A phenylalanine on one of the target's helices lay where two loops of a nanobody met, with CDR1 and CDR3 both resting against it. The target was a bacterial plasmid stabilization system protein, and the nanobody was a 123-residue design.

Target sequence: MNLPLIVNPEAEADLADAWAWYDGRRAGLGDVFLERVEEVFARIQQSPGLYAMVFQDLRLERVRRFPYVVVYPVDADQITILAVYHTSRDPRGWQHRA

Starting nanobody: EVKLVESGGGLVQPGGSLRLSCAASGGFNIFATLGWYRQTPGKQRDLVADIRYSGKANYGDSVKGRFTISRDNTKNTVYLQMNSLKPEDTAVYYCARREPSWYSSSGEDIIYWGQGTQVTVSS

Modelled complex:
């Protein structure tokens, strides 16, 4: 059975911002980015404990071919997506969401 | 909570037009699609049209060329322009928000429904 995957409001905002950035560079590129994120969410849901914790109880998984990471804790009842965050930014920005 | 509020239904003569609106509230989900389904008594709900955040739309075969779906992301509202209406378009029209399966422990998409609005096309 799969744990539900809950995307926090800050992570939804991250996704909207990234979509607008990429689609503004090239029409349709924002949708390609979202497809890669969906692949990550599916992988996290299928194997929630696969990657080691990197800060407190948070895990990171990289978005394929984009410089973004998905930041998530895994609890007994759910997986929470705290951030979808550009790898070049100060990690304290998503660490504060923990 | 997700809320969907439809408006714009009514009675119209064949060949006429109606515009349906659906205001969506209750959290943002960029992966969700908004759309319209319709149901006649004793039948299942059929897809009329849906639309992604990007504006990319799909249509049921029976409405292609006559119906146009659009959305206003700033108002989180979806519209269905229905032209060249036929008696066969008579149905209850439901606004829907479909979320991807990974939001669900069952592995199936979550669909939120409005209460429906009646569209009747008759002389």
């Amino acid at each position: 059975m799969n744990l539900p995957l809950i995307v926090n409001p800050e992570a939804e905002a991250d996704l909207a911002d990234a979509w607008a950035w990429y689609d503004g560079r090239r029409a349709g590129l924002g949708d390609v980015f979202l497809e890669r994120v969906e692949e990550v969410f599916a992988r996290i849901q299928q194997s929630p404990g696969l990657y080691a914790m990197v800060f407190q109880d948070l895990r990171l998984e990289r978005v394929r071919r984009f410089p973004y990471v998905v930041v998530y804790p895994v609890d007994a009842d759910q997986i929470t997506i705290l951030a979808v965050y550009h790898t070049s930014r100060d990690p304290r920005g998503w660490q504060h969401r923990a | 909570e997700v809320k969907l509020v439809e408006s714009g239904g009514g009675l119209v003569q064949p060949g006429g037009s109606l515009r349906l609106s659906c205001a969506a509230s209750g959290g943002f989900n960029i992966f969700a699609t908004l759309g319209w389904y319709r149901q006649t008594p004793g039948k299942q709900r059929d897809l009329v049209a849906d639309i992604r955040y990007s504006g990319k739309a799909n249509y049921g075969d029976s409405v292609k060329g006559r119906f146009t779906i659009s959305r206003d992301n700033t108002k989180n509202t979806v519209y269905l322009q229905m032209n060249s209406l036929k008696p066969e378009d008579t149905a209850v029209y439901y606004c829907a928000r479909r979320e991807p399966s990974w939001y669900s422990s069952s592995g199936e998409d979550i669909i939120y429904w409005g209460q429906g609005t009646q569209v009747t096309v008759s002389s």

That phenylalanine was F41, counting sequentially along each chain rather than by an antibody numbering scheme. CDR1 covered the helical surface running from there to target E12, CDR2 met target W19 and D31, and CDR3 paired with the target's backbone at L5. Each variant below added one mutation to the best design so far. Nothing was measured: the structures and all the shifts in binding were computed predictions.

The first mutation was F31L in CDR1, where the phenylalanine lay against target L15, L34, V37, E38 and F41. Predicted affinity fell. The variant could not be placed reliably on the target, so one can only infer that the starting design depended on the ring's broad hydrophobic contact. F31 stayed.

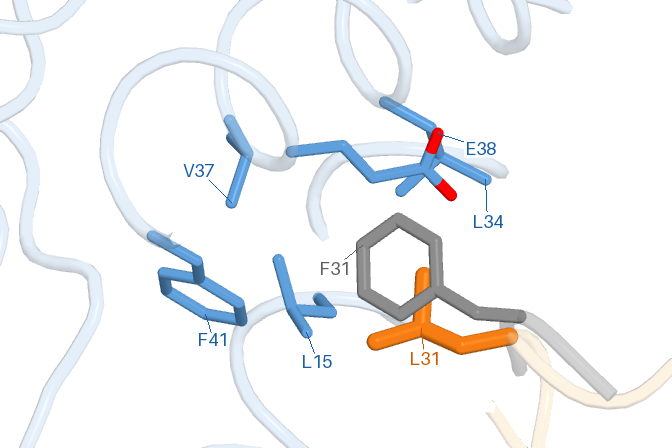
F31L beside target L15, L34, V37, E38 and F41, with the old side chain in gray, the new one in orange and target residues in blue. Each close-up shows one of several predicted models, with close polar atoms joined by dashes; the text counts only contacts that most of the models share.

In CDR3, S104L replaced a serine that only grazed target Q45. This too lowered predicted affinity and left the binding geometry uncertain. The serine's faint contact did not explain the loss, though the loop may have needed a small or polar residue here.

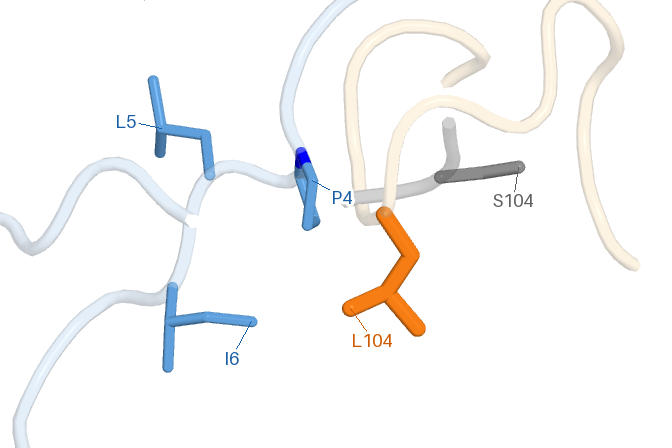
S104L, with target P4, L5 and I6.

W102F reduced the size of a CDR3 aromatic. The tryptophan packed against target L5 and F41, while its backbone hydrogen-bonded to the backbone of L5 and to Q45. Predicted affinity rose sharply, and this became the best design so far. The phenylalanine preserved those interactions and added packing against target E38, and the backbone of binder S104 gained a hydrogen bond to Q45. The smaller ring probably fitted better between strand and helix, letting the loop settle.

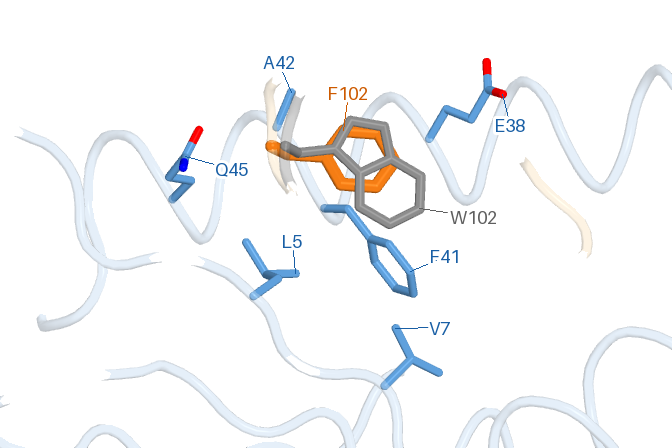
W102F among target L5, V7, E38, F41, A42 and Q45.

With F102 in place, S54R changed a CDR2 serine that touched target W19 and hydrogen-bonded to D31. The result was a fall in predicted affinity. Arginine still met W19 but lost the bond to D31, despite its complementary charge, which suggested that a short side chain was better placed to reach the carboxylate. A new salt bridge between binder R52 and target E38 evidently did not compensate.

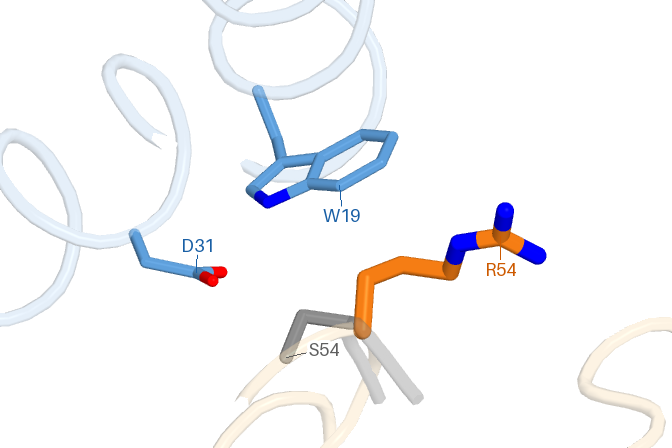
S54R next to target W19 and D31.

S105D put a negative charge on a CDR3 residue whose backbone paired with that of target N2. Predicted affinity was essentially unchanged, and the serine was retained. Aspartate lost the hydrogen bond and only brushed N2 and P4, so this link near the end of the target chain may have been worth little.

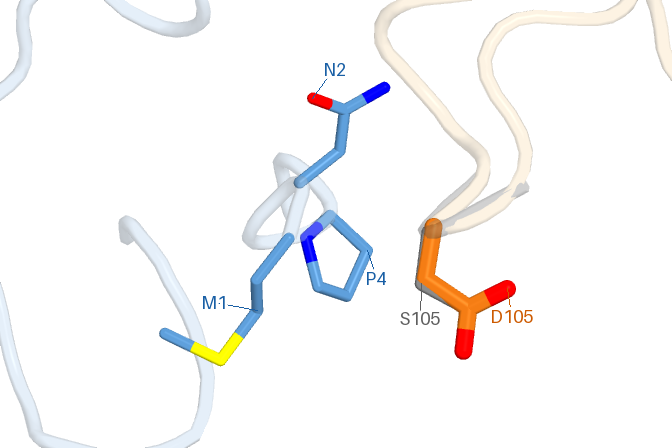
S105D with target M1, N2 and P4.

Back in CDR1, F28L exchanged a ring lying against target E12 for a branched aliphatic side chain. Predicted affinity held about level, so F28 stayed. Leucine made only marginal contact with E12, implying that the ring's packing there contributed little.

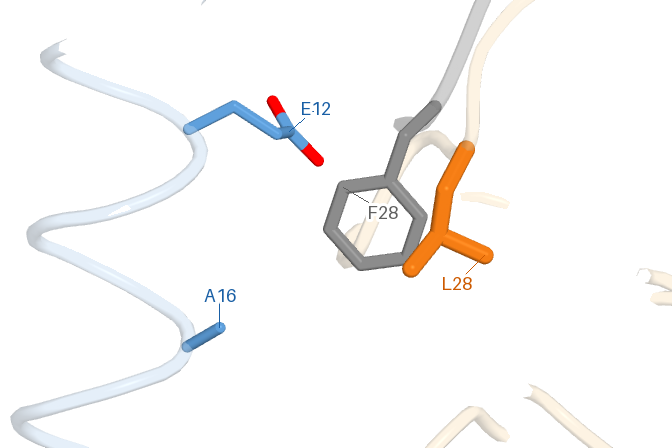
F28L near target E12 and A16.

Its neighbor N29, which hardly reached target E12, was enlarged by N29F. Predicted affinity fell steeply. The new ring made no better contact, and binder F28 lost its packing on E12, although the R52 salt bridge to target E38 appeared again. Since weakening the F28 contact had just been tolerated, a wider disturbance of CDR1 by the bulky ring seemed the likelier cause.

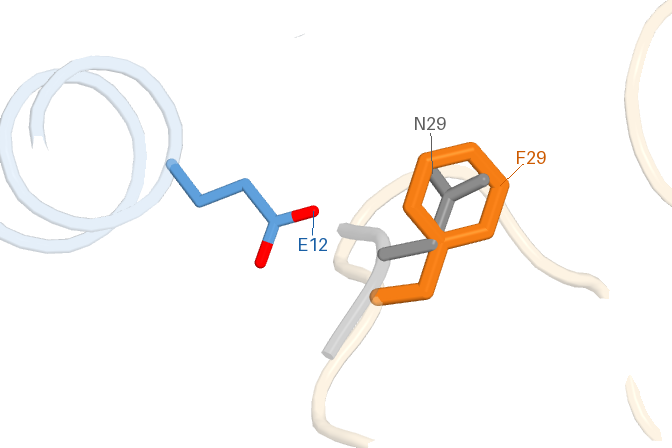
N29F and target E12.

S101T added a methyl group to a CDR3 serine that skimmed target Q45. A large fall in predicted affinity followed. Threonine skimmed Q45 in the same way, so the contacts offered no explanation. There may have been too little room within the loop for anything larger than serine.

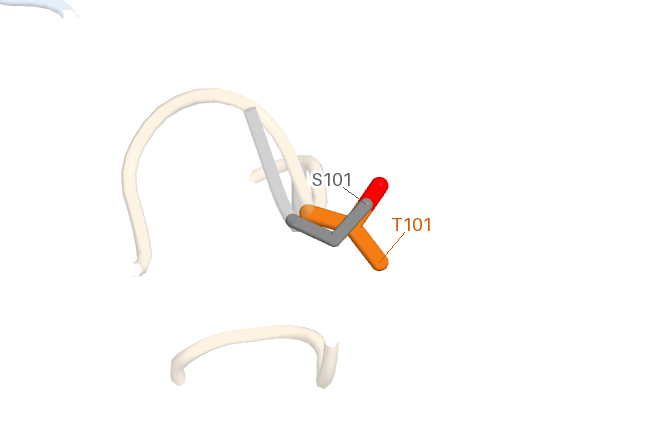
S101T, with no target residue close enough to be drawn.

F31L was then tried on the design carrying F102, where F31 still touched target L15, L34, V37, E38 and F41. This time predicted affinity rose, and the mutation was carried forward. Leucine covered only L34, E38 and F41, but other binder residues gained: I30 reached target W19, R52 formed its salt bridge with E38, and F102 packed against A42. Positions 31 and 102 both leaned on F41, so the smaller leucine plausibly allowed a closer fit only once the tryptophan was gone. The same mutation had opposite effects in backgrounds one residue apart.

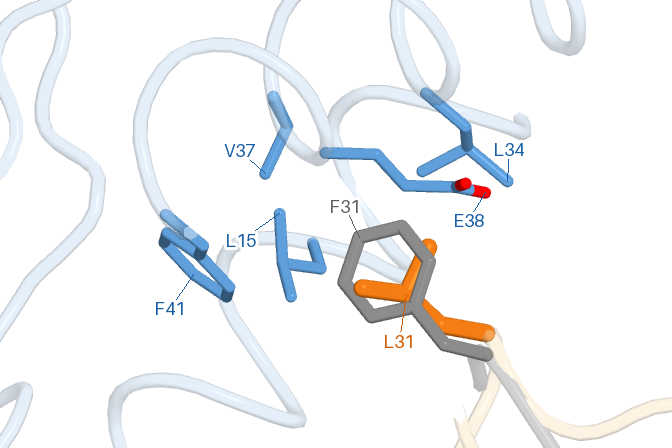
F31L in the F102 background, with target L15, L34, V37, E38 and F41.

Next door, I30P altered a residue that nestled among target L15, A16, W19 and L34 and hydrogen-bonded through its backbone to E12. Predicted affinity dropped a long way. Proline packed only against E12 and L15, and binder F28 traded its packing on E12 for a backbone hydrogen bond. Proline has no backbone NH to donate and less reach than isoleucine, which probably cost position 30 both its bond and much of its hydrophobic contact.

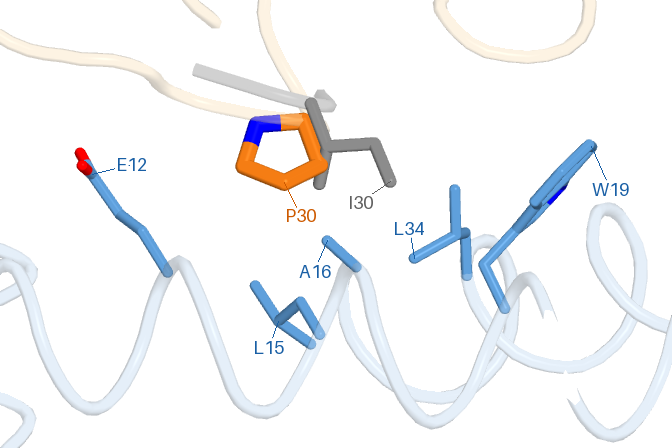
I30P facing target E12, L15, A16, W19 and L34.

I30N offered the same largely hydrophobic patch a polar side chain of about isoleucine's size. Again predicted affinity fell heavily, and no dependable bound arrangement emerged. Asparagine retains the backbone NH, so the likely problem was burying an amide where a nonpolar side chain had been.

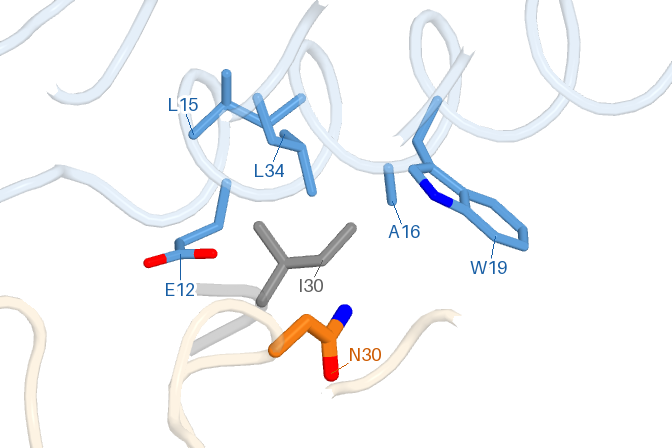
I30N laid onto the earlier design's pose, with target E12, L15, A16, W19 and L34.

F102N replaced the ring that lay against target E38, F41, A42 and Q45, at the position whose backbone bonded to L5 and Q45. Predicted affinity plunged. Asparagine barely reached target N2 and Q45, and the nanobody shifted, with its S101 taking over the pairing with L5. Despite some new CDR1 packing, binder I30 lost its bond to E12, F28 its packing on E12, and S54 its contact with W19. The ring appeared to hold the whole interface in register.

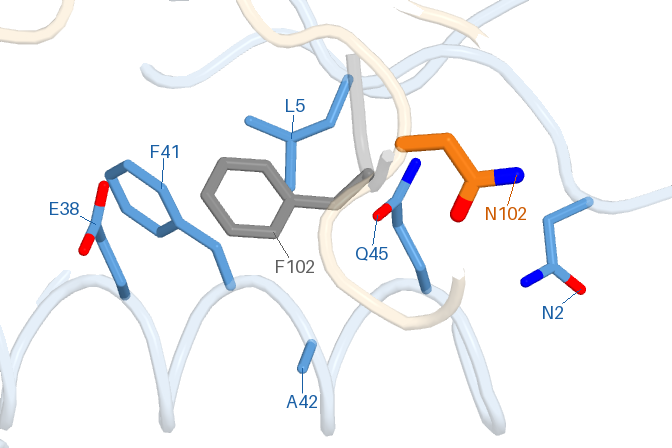
F102N with target N2, L5, E38, F41, A42 and Q45.

S104R placed a long, positively charged side chain on the serine whose backbone now hydrogen-bonded to target Q45. The variant's predicted affinity was far lower. That backbone bond survived, so the cause was not visible in the contacts.

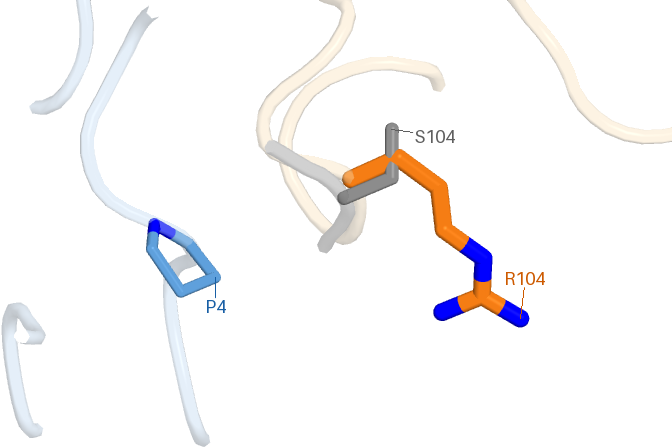
S104R beside target P4.

S104M swapped the same serine for a long but uncharged residue. Predicted affinity fell sharply here as well, again with the bond to Q45 intact. With leucine, arginine and methionine all disfavored, size looked a better explanation than charge, perhaps through an effect on the shape of CDR3.

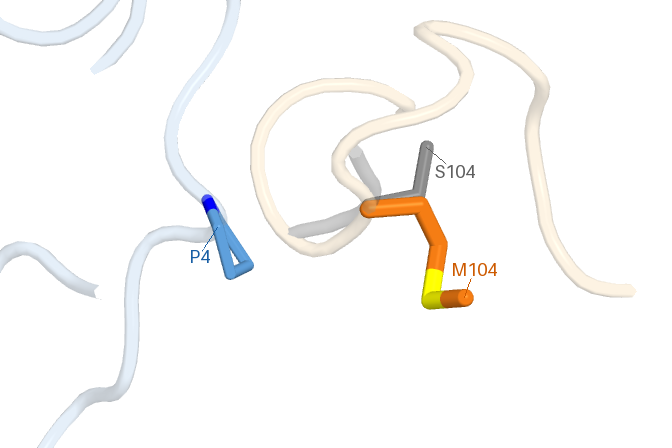
S104M beside target P4.

F102Y added a hydroxyl to the ring seated against target E38, F41, A42 and Q45. This brought a steep fall in predicted affinity. Tyrosine kept the backbone bonds and even gained a hydrogen bond to E38, but it no longer packed against A42 or Q45. Accommodating the hydroxyl probably pulled the ring out of its best position, at a cost the new bond could not repay.

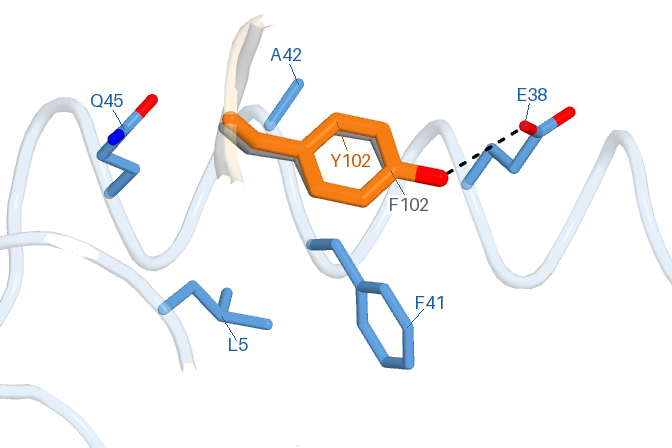
F102Y among target L5, E38, F41, A42 and Q45.

S101L returned to the serine at the fringe of target Q45, this time with a larger hydrophobic residue. Predicted affinity fell far below that of the best design so far, and the complex could not be modelled with confidence. Together with the threonine result, this suggested that the loop needed a small residue just before F102.

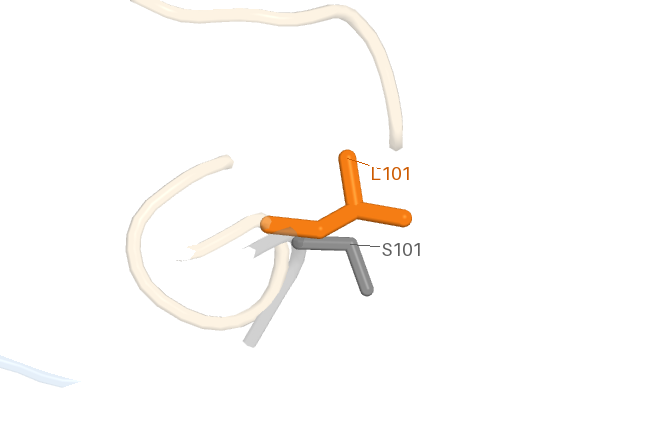
S101L, with no target residue near enough to show.

N29S shortened the CDR1 asparagine that lay almost out of reach of target E12. Predicted affinity rose, and S29 joined L31 and F102 in the best design so far. The serine hydrogen-bonded to E12, and in CDR3, Y103 gained packing against target F41. A compact hydroxyl apparently suited the glutamate better than either the longer amide or the phenyl ring tried earlier.

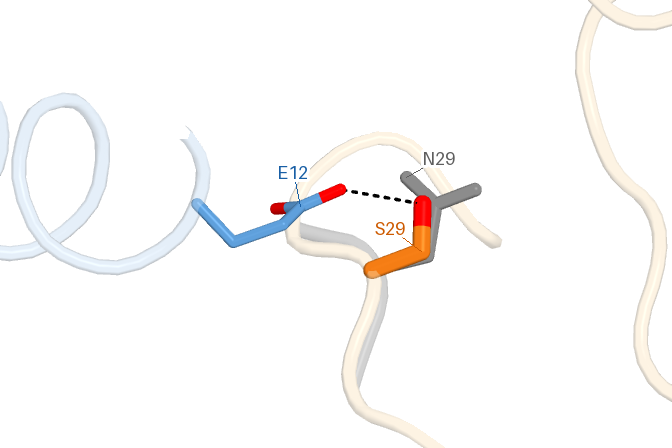
N29S and target E12.

R52E reversed the charge of the CDR2 arginine that formed a salt bridge with target E38. Predicted affinity fell greatly, and the arginine stayed. No trustworthy placement was found for this variant, but the likely reason was electrostatic: a glutamate would lose the salt bridge and face repulsion from target E38 and nearby D31.

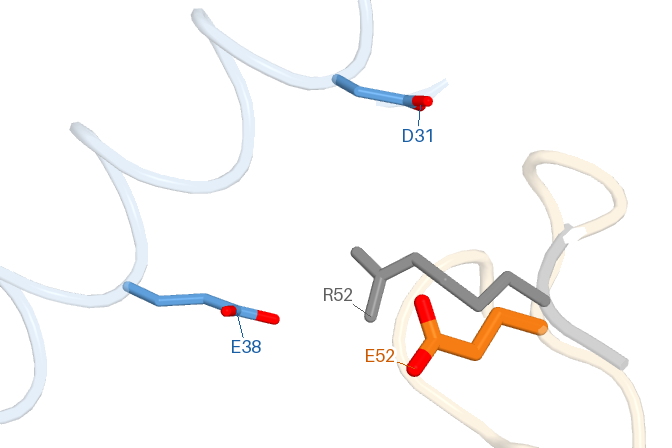
R52E with target D31 and E38.

The best design overall carried N29S, F31L and W102F. Its predicted affinity was far above that of the starting nanobody, and its interface was modelled with confidence.

Final nanobody: EVKLVESGGGLVQPGGSLRLSCAASGGFSILATLGWYRQTPGKQRDLVADIRYSGKANYGDSVKGRFTISRDNTKNTVYLQMNSLKPEDTAVYYCARREPSFYSSSGEDIIYWGQGTQVTVSS

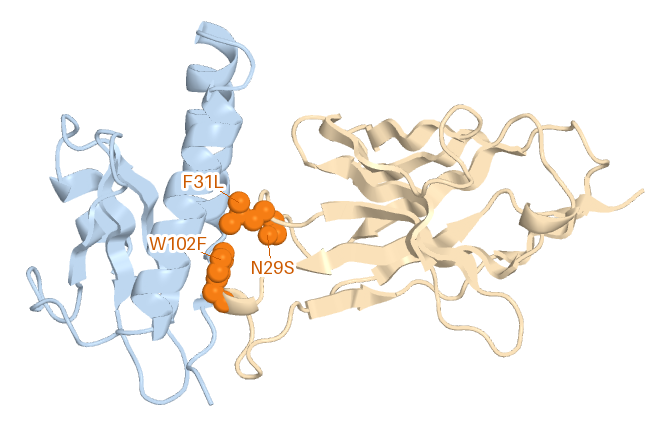
The whole final complex, with the target in pale blue, the binder in pale orange and the side chains that differ from the start as orange spheres.

For this target, the predictions favored a binder built on closely fitted hydrophobic anchors. At binder position 102, phenylalanine suited the surface around target F41 far better than tryptophan, tyrosine or asparagine, with its backbone paired to target L5 and Y103 packed alongside. At position 30, isoleucine covered target L15, A16, W19 and L34 while its backbone bonded to E12. Position 31 did better with leucine than with phenylalanine, but only once F102 was present, so neighboring anchors were best judged together.

Around those anchors, the predictions favored a partner for each acidic residue of the site: binder S29 for target E12, S54 for D31 and R52 for E38. They also favored keeping serine at positions 101 and 104, while positions 28 and 105 each tolerated the one substitution tried. The changes to avoid were extra bulk at 29, 54, 101 or 104, proline at 30, polar groups on the anchors at 30 and 102, and a negative charge at 52.